Interviewer: The target is Gp14: MTDSDFSELAARVDAVGQTMLRLIGHLEEQGCVDGVRFSQALRRFGAARRQLPDPIQARGGEVVLQMVQMLDEARSRR

The starting nanobody, numbered sequentially like the target, is: EVQLVESGGGLVQPGGSLTLSCAASGFDVILNSMAWYRQAPGKKRELVAAILLFDIKLYMDSVKGRFTISRDNAKNSVYLQMNSLRAEDTAVYYCARLEDAGSDGGSWGQGTLVTVSS

Backbone model:
């Protein structure tokens, strides 16, 4: 992977992540999603993914748990 | 109110090191993509380094291997470790949320001056 390829992928991941945080926040504000229950479901998913035998796939579970932390923090500010 | 306070700039000889700090208030650093920009007199403001979601770090080519961006979520702060400084690194350095850096409305703080000179 070249530095240019890494930088582009990183920017896309960041953009998708920021978009998802905003989407979920709007859905919670509209009452379409129970944010606390959604975070609980994501914790279960992230924990399960961390059990995968492939270490790269397992690290994806840690990313899910980081997203949950971000969602919980955003919710606490509302 | 969102505030970013840059500090740690100064005069340093070529080859020297400095650590810049950015204290944030009014938002959480952990929830935001953060960046350091710099502007030399008569030049365009340019992105130096960014720390994205999940601690993904990006650097402009001329500073790779010399500068390191980091954050301390407990202190709600962002840092730029600058090593092997060169005269070309002389500029005012600004911290910003990446989402605010595209604004034309003067969302920039005062910055912190770094001067690299013999």
């Amino acid at each position: 992977m070249t530095d240019s390829d890494f930088s582009e992928l990183a920017a896309r991941v960041d953009a998708v992540g920021q978009t998802m945080l905003r989407l979920i926040g709007h859905l919670e504000e509209q009452g379409c999603v129970d944010g606390v229950r959604f975070s609980q479901a994501l914790r279960r998913f992230g924990a399960a993914r961390r059990q995968l035998p492939d270490p790269i796939q397992a690290r994806g579970g840690e990313v899910v748990l980081q997203m949950v932390q971000m969602l919980d923090e955003a919710r606490s500010r509302r | 109110e969102v505030q970013l306070v840059e500090s740690g700039g100064g005069l340093v000889q070529p080859g020297g090191s400095l650590t810049l700090s950015c204290a944030a208030s009014g938002f959480d650093v952990i929830l935001n993509s953060m960046a350091w920009y710099r502007q030399a007199p008569g030049k365009k403001r340019e992105l130096v380094a960014a720390i994205l979601l999940f601690d993904i770090k990006l650097y402009m080519d001329s500073v790779k291997g010399r500068f390191t961006i980091s954050r301390d979520n407990a202190k709600n702060s962002v840092y730029l470790q600058m090593n092997s400084l060169r005269a070309e690194d002389t500029a005012v350095y600004y911290c910003a949320r990446l989402e605010d850096a595209g604004s034309d409305g003067g969302s920039w703080g005062q910055g912190t001056l770094v001067t690299v000179s013999s």

Designer: All the structures and binding effects here are computed, not measured.

Interviewer: The first mutant pairs I30S with L31D in the binder's CDR1 loop. Ile30 touches target Gln69, and Leu31 touches target Met70 and Ala74. Is it predicted to bind worse than the start?

Designer: Yes, far worse, with no reliable pose. Losing hydrophobic contact may be responsible, but neither mutation can be blamed alone.

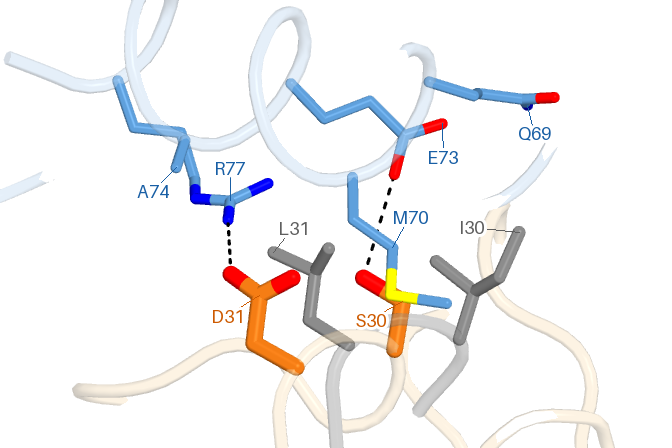
L31D and I30S near target Gln69, Met70 and Ala74, with old side chains gray, new ones orange and target residues blue. The close-ups each come from a single predicted structure, whose polar contacts are dashed; the description keeps to bonds found in a majority of the models.

Interviewer: L31I changes that same leucine, while S33I replaces a serine hydrogen-bonded to target Asp14 and Gln18. Is the pair a stronger or weaker candidate?

Designer: Much weaker, by prediction, and its placement is uncertain. Isoleucine cannot make serine's side-chain hydrogen bonds, though reshaping position 31 could also matter.

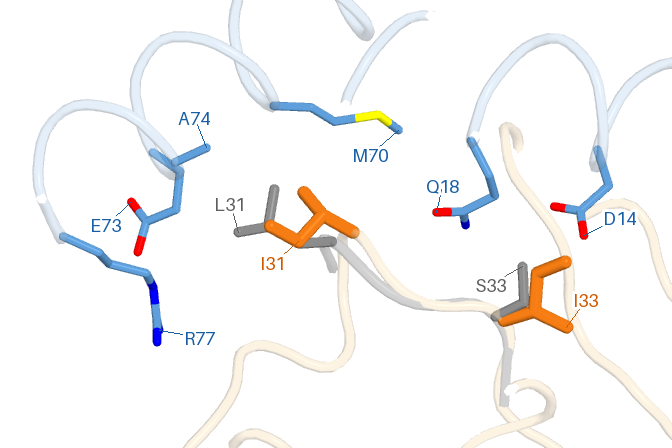
L31I and S33I, laid onto the earlier pose, near target Asp14, Gln18, Met70 and Ala74.

Interviewer: In CDR2, Leu53 contacts target Gly17, Gln18, Leu21 and Met70, and its backbone hydrogen-bonds to Asp14. Where does L53M fall: stronger, weaker or no change?

Designer: Stronger in the predictions, so it becomes the current lead. Methionine keeps those interactions except with Leu21. Its flexible, unbranched chain may fit better, but the contacts don't explain the gain.

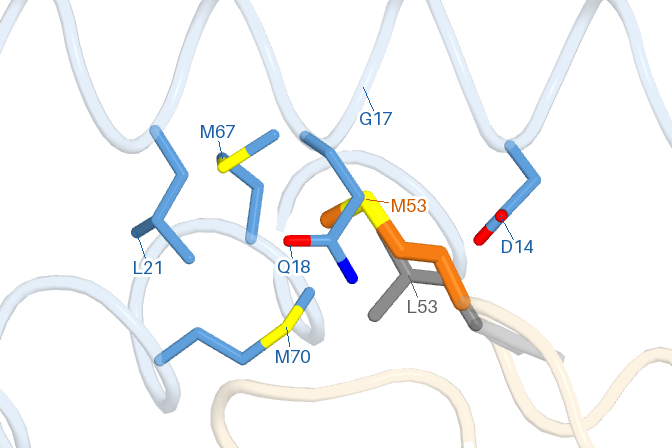
L53M among target Asp14, Gly17, Gln18, Leu21 and Met70.

Interviewer: Take S33T with Y59K. Binder Ser33 now bonds to target Asp14, while binder Tyr59 has no consistent partner. Is predicted binding worse than the current lead's?

Designer: Yes, much worse, and no dependable pose emerges. Threonine might crowd the Asp14 site, but this pair doesn't separate that from the new lysine's effect.

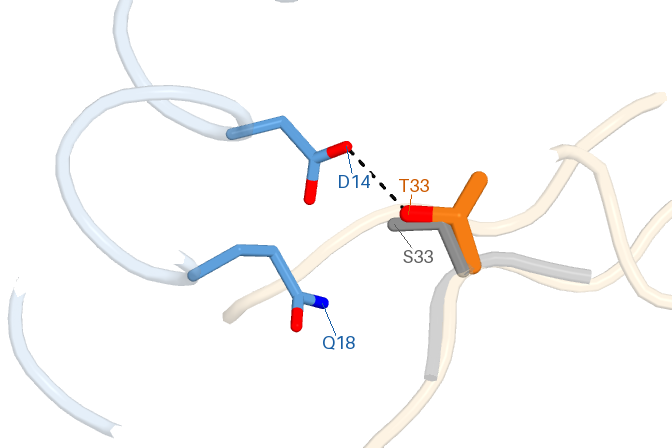
S33T beside target Asp14 and Gln18.

Interviewer: Leu58 in CDR2 rests against target Phe6 and Ser7. Would L58T make a stronger or weaker candidate?

Designer: A far weaker one, as modelled, with no clear placement. Threonine is shorter and more polar, so it probably covers the phenylalanine ring poorly.

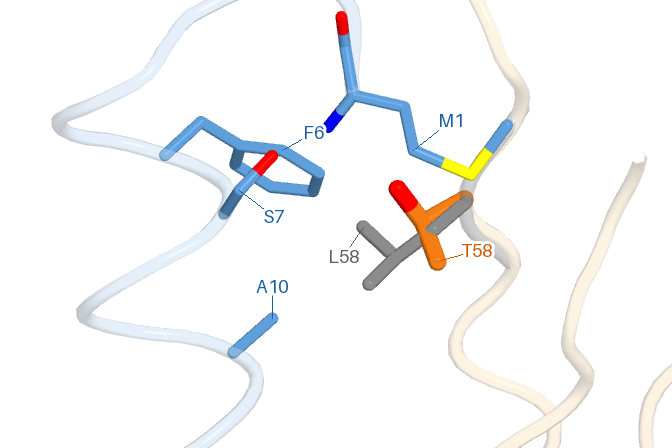
L58T, laid onto the earlier pose, near target Phe6, Ser7 and Ala10.

Interviewer: Binder Met53 meets target Asp14, Gly17, Gln18 and Met70. Its neighbour Phe54 sits among target Val13, Val63, Gln66, Met67 and Met70. How would you sort M53Y with F54I: stronger, weaker or unchanged?

Designer: Predicted to be far weaker, without a trustworthy pose. Adding a ring at one position and removing one next door may spoil the fit, though their shares are unknown.

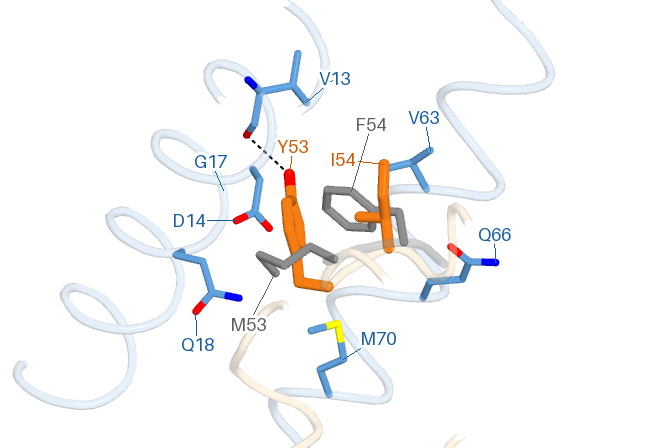
M53Y and F54I near target Val13, Asp14, Gly17, Val63 and Met70.

Interviewer: F54Q alone changes the residue in that cluster around target Val13 and Met67. Is it expected to bind worse than the current lead?

Designer: Yes, by a wide margin, and its pose is unresolved. A polar amide is probably a poor substitute for an aromatic ring among valines and methionines.

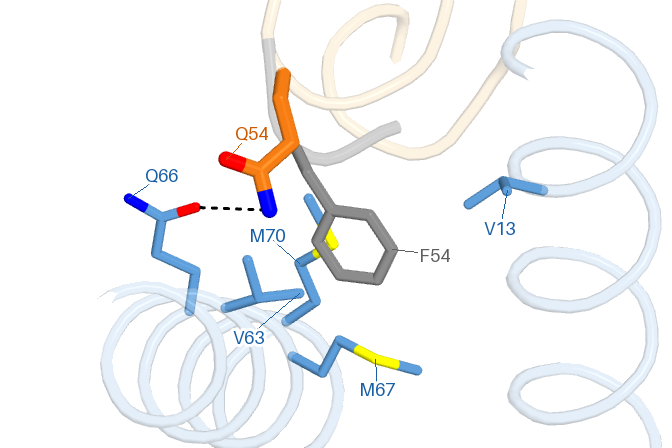
F54Q among target Val13, Val63, Gln66, Met67 and Met70.

Interviewer: Y59V replaces the CDR2 tyrosine that has no lasting target contact. Stronger or weaker?

Designer: Neither; the predictions are about equivalent, so the current lead stays. Valine finds no regular partner either, suggesting that this side chain contributes little.

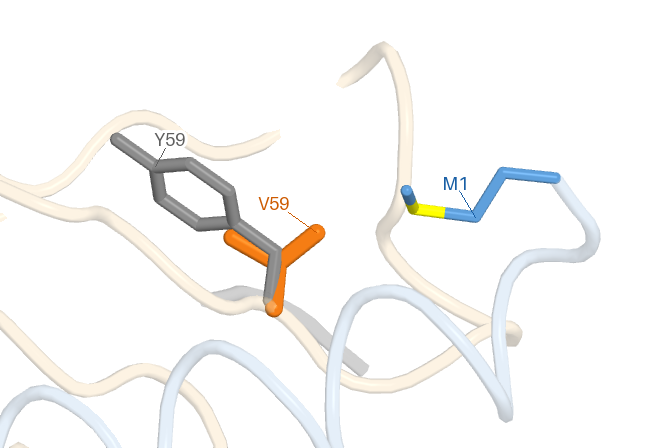
Y59V near target Met1.

Interviewer: M53R replaces the binder methionine lying against target Gly17, Gln18 and Met70, with its backbone bonded to Asp14. Stronger, weaker or no change?

Designer: Far weaker in the calculations, with no convincing pose. Although Asp14 is nearby, arginine probably brings too much bulk and charge to a close-fitting, partly nonpolar spot.

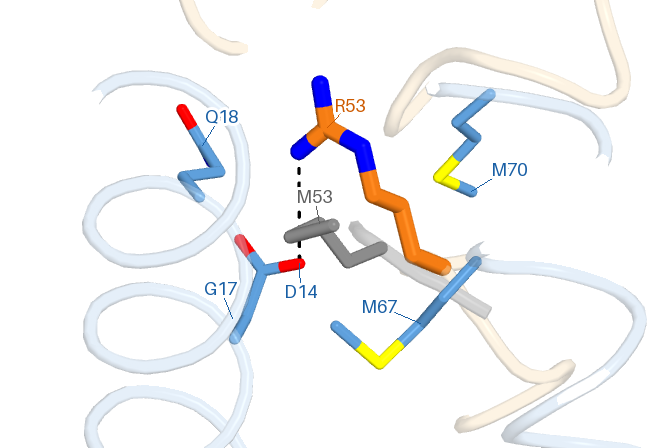
M53R near target Asp14, Gly17, Gln18 and Met70.

Interviewer: In the current lead, Leu31 touches target Leu21, Met70 and Ala74. Does L31Y worsen predicted binding?

Designer: Yes, greatly, and the binder cannot be placed reliably. That nonpolar patch may lack room for tyrosine's ring and hydroxyl.

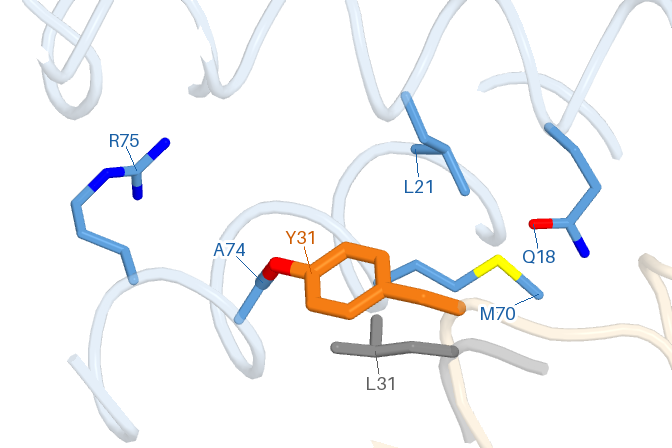
L31Y near target Leu21, Met70 and Ala74.

Interviewer: L31Q with F54H changes that leucine and the binder phenylalanine facing target Val13, Val63 and Met67. A stronger or weaker candidate?

Designer: Far weaker, the modelling suggests, with no settled pose. Both mutations add polarity against hydrophobic surfaces, so either or both could be responsible.

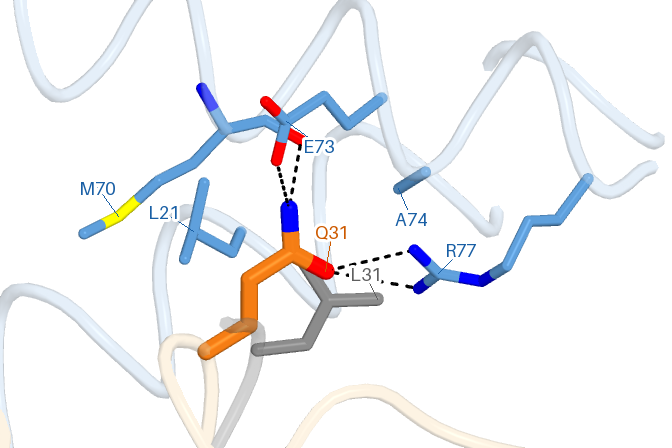
L31Q near target Leu21, Met70 and Ala74.

Interviewer: Y59W puts a larger ring where binder Tyr59 makes no consistent contact. Which bin: stronger, weaker or no change?

Designer: No real change in predicted binding, and it isn't kept. Trp59 makes a backbone hydrogen bond with target Thr2, and binder Met53 gains contact with target Met67, but these apparently add little.

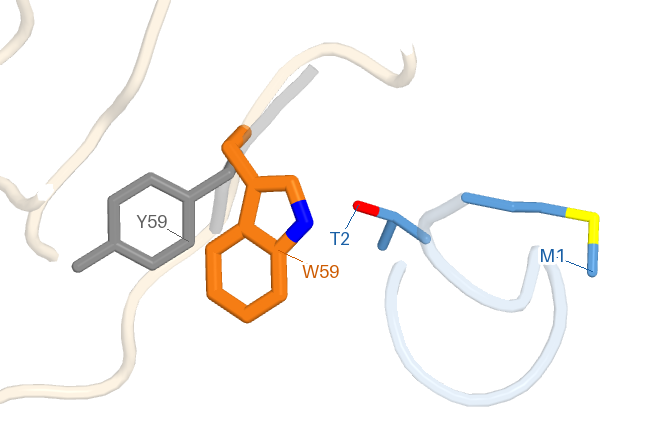
Y59W beside target Met1 and Thr2.

Interviewer: Now S33T alone, at the CDR1 serine bonded to target Asp14. Is it computed to bind worse than the current lead?

Designer: Yes, far worse, again lacking a dependable pose. So S33T is damaging even without Y59K. Threonine retains a hydroxyl, which suggests its extra methyl group doesn't fit.

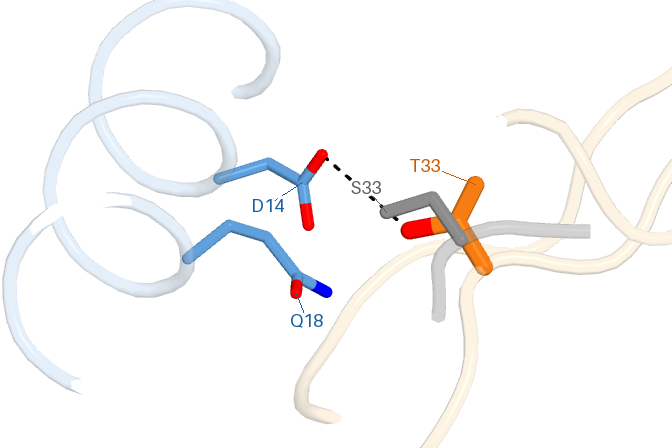
S33T next to target Asp14 and Gln18.

Interviewer: And L31D alone, replacing the leucine against target Leu21, Met70 and Ala74? Stronger or weaker?

Designer: Weaker, by prediction. Asp31 still touches Leu21 and forms a salt bridge with target Arg77, while binder Met53 picks up target Met67. But position 31 loses Met70 and Ala74, and the new charge pair probably cannot repay that hydrophobic packing.

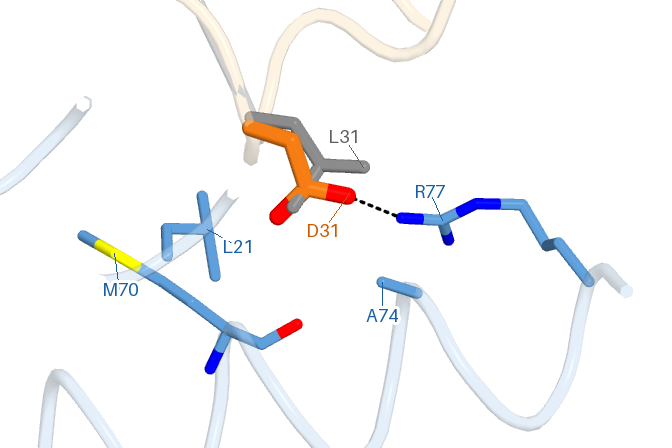
L31D near target Leu21, Met70, Ala74 and Arg77.

Interviewer: Glu99 in CDR3 forms a salt bridge with target Arg22. Would you class E99N as stronger, weaker or unchanged?

Designer: Stronger, as computed, so it joins L53M in the current lead. The bridge disappears and Asn99 has no persistent target contact, so the contacts don't account for the improvement.

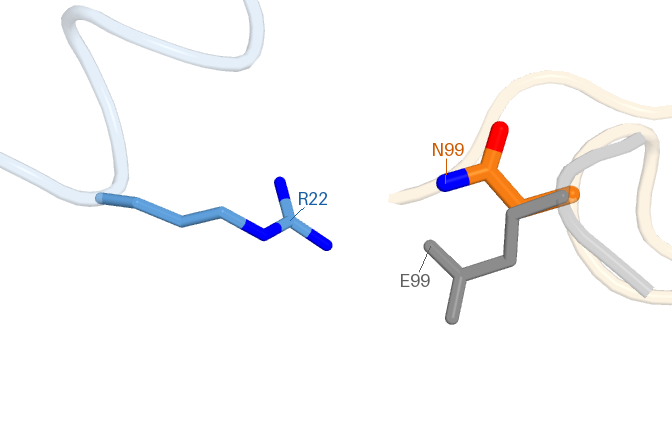
E99N near target Arg22.

Interviewer: Consider D28R with I30S in CDR1. Asp28 touches and salt-bridges target Arg77 but lies near the target's like-charged Glu73. Binder Ile30 contacts target Gln69, Met70 and Glu73. Is this mutant predicted to bind worse than the current lead?

Designer: No, better, and both mutations are kept. Arg28 forms a salt bridge with Glu73 and still touches Arg77, despite their shared charge. Ser30 trades isoleucine's packing for a hydrogen bond to Glu73. Giving that glutamate polar partners may explain the gain, but neither mutation earns the credit alone.

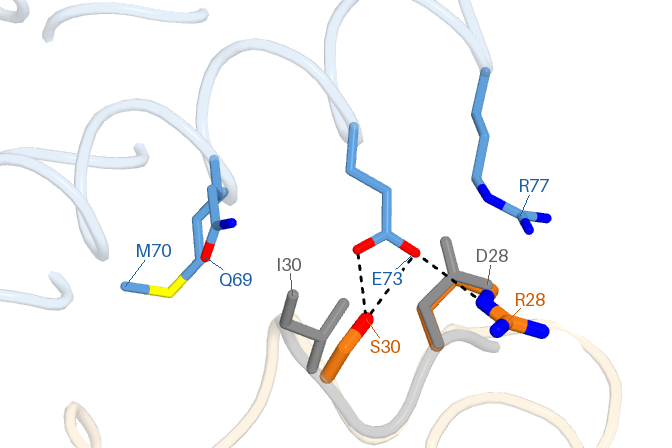
D28R and I30S near target Gln69, Met70, Glu73 and Arg77.

Interviewer: Which design comes out best overall?

Designer: The one carrying D28R, I30S, L53M and E99N. It is predicted to bind far better than the start, with a confidently modelled interface. Its sequence is: EVQLVESGGGLVQPGGSLTLSCAASGFRVSLNSMAWYRQAPGKKRELVAAILMFDIKLYMDSVKGRFTISRDNAKNSVYLQMNSLRAEDTAVYYCARLNDAGSDGGSWGQGTLVTVSS

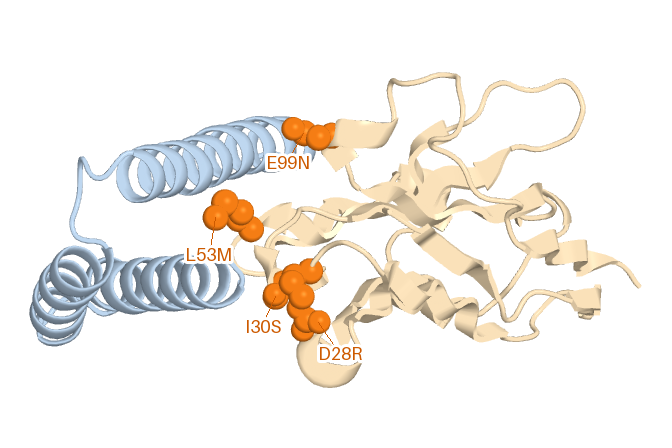
The whole final complex, with the target pale blue, the binder pale orange and side chains that differ from the start as orange spheres.

Interviewer: So what does this target want from a binder?

Designer: The predictions favor closely fitting hydrophobic side chains against its helices. Binder Leu31, Met53 and Phe54 converge on target Met70, with Phe54 also reaching target Val13, Val63 and Met67. Binder Leu58 covers target Phe6. They also favor a small polar residue at binder position 33, where serine bonds to target Asp14 and Gln18, and the binder's Arg28 and Ser30 together facing target Glu73. Binder Leu52 against target Ala10 and Asp14, and binder Lys64 paired with target Asp3, complete the interface but are untested.

They disfavor enlarging Ser33, putting arginine at 53, or introducing polar residues at 31, 54 and 58. Position 59 tolerates valine or tryptophan, and asparagine is preferred to glutamate at 99, so a salt bridge alone is no promise of better predicted binding.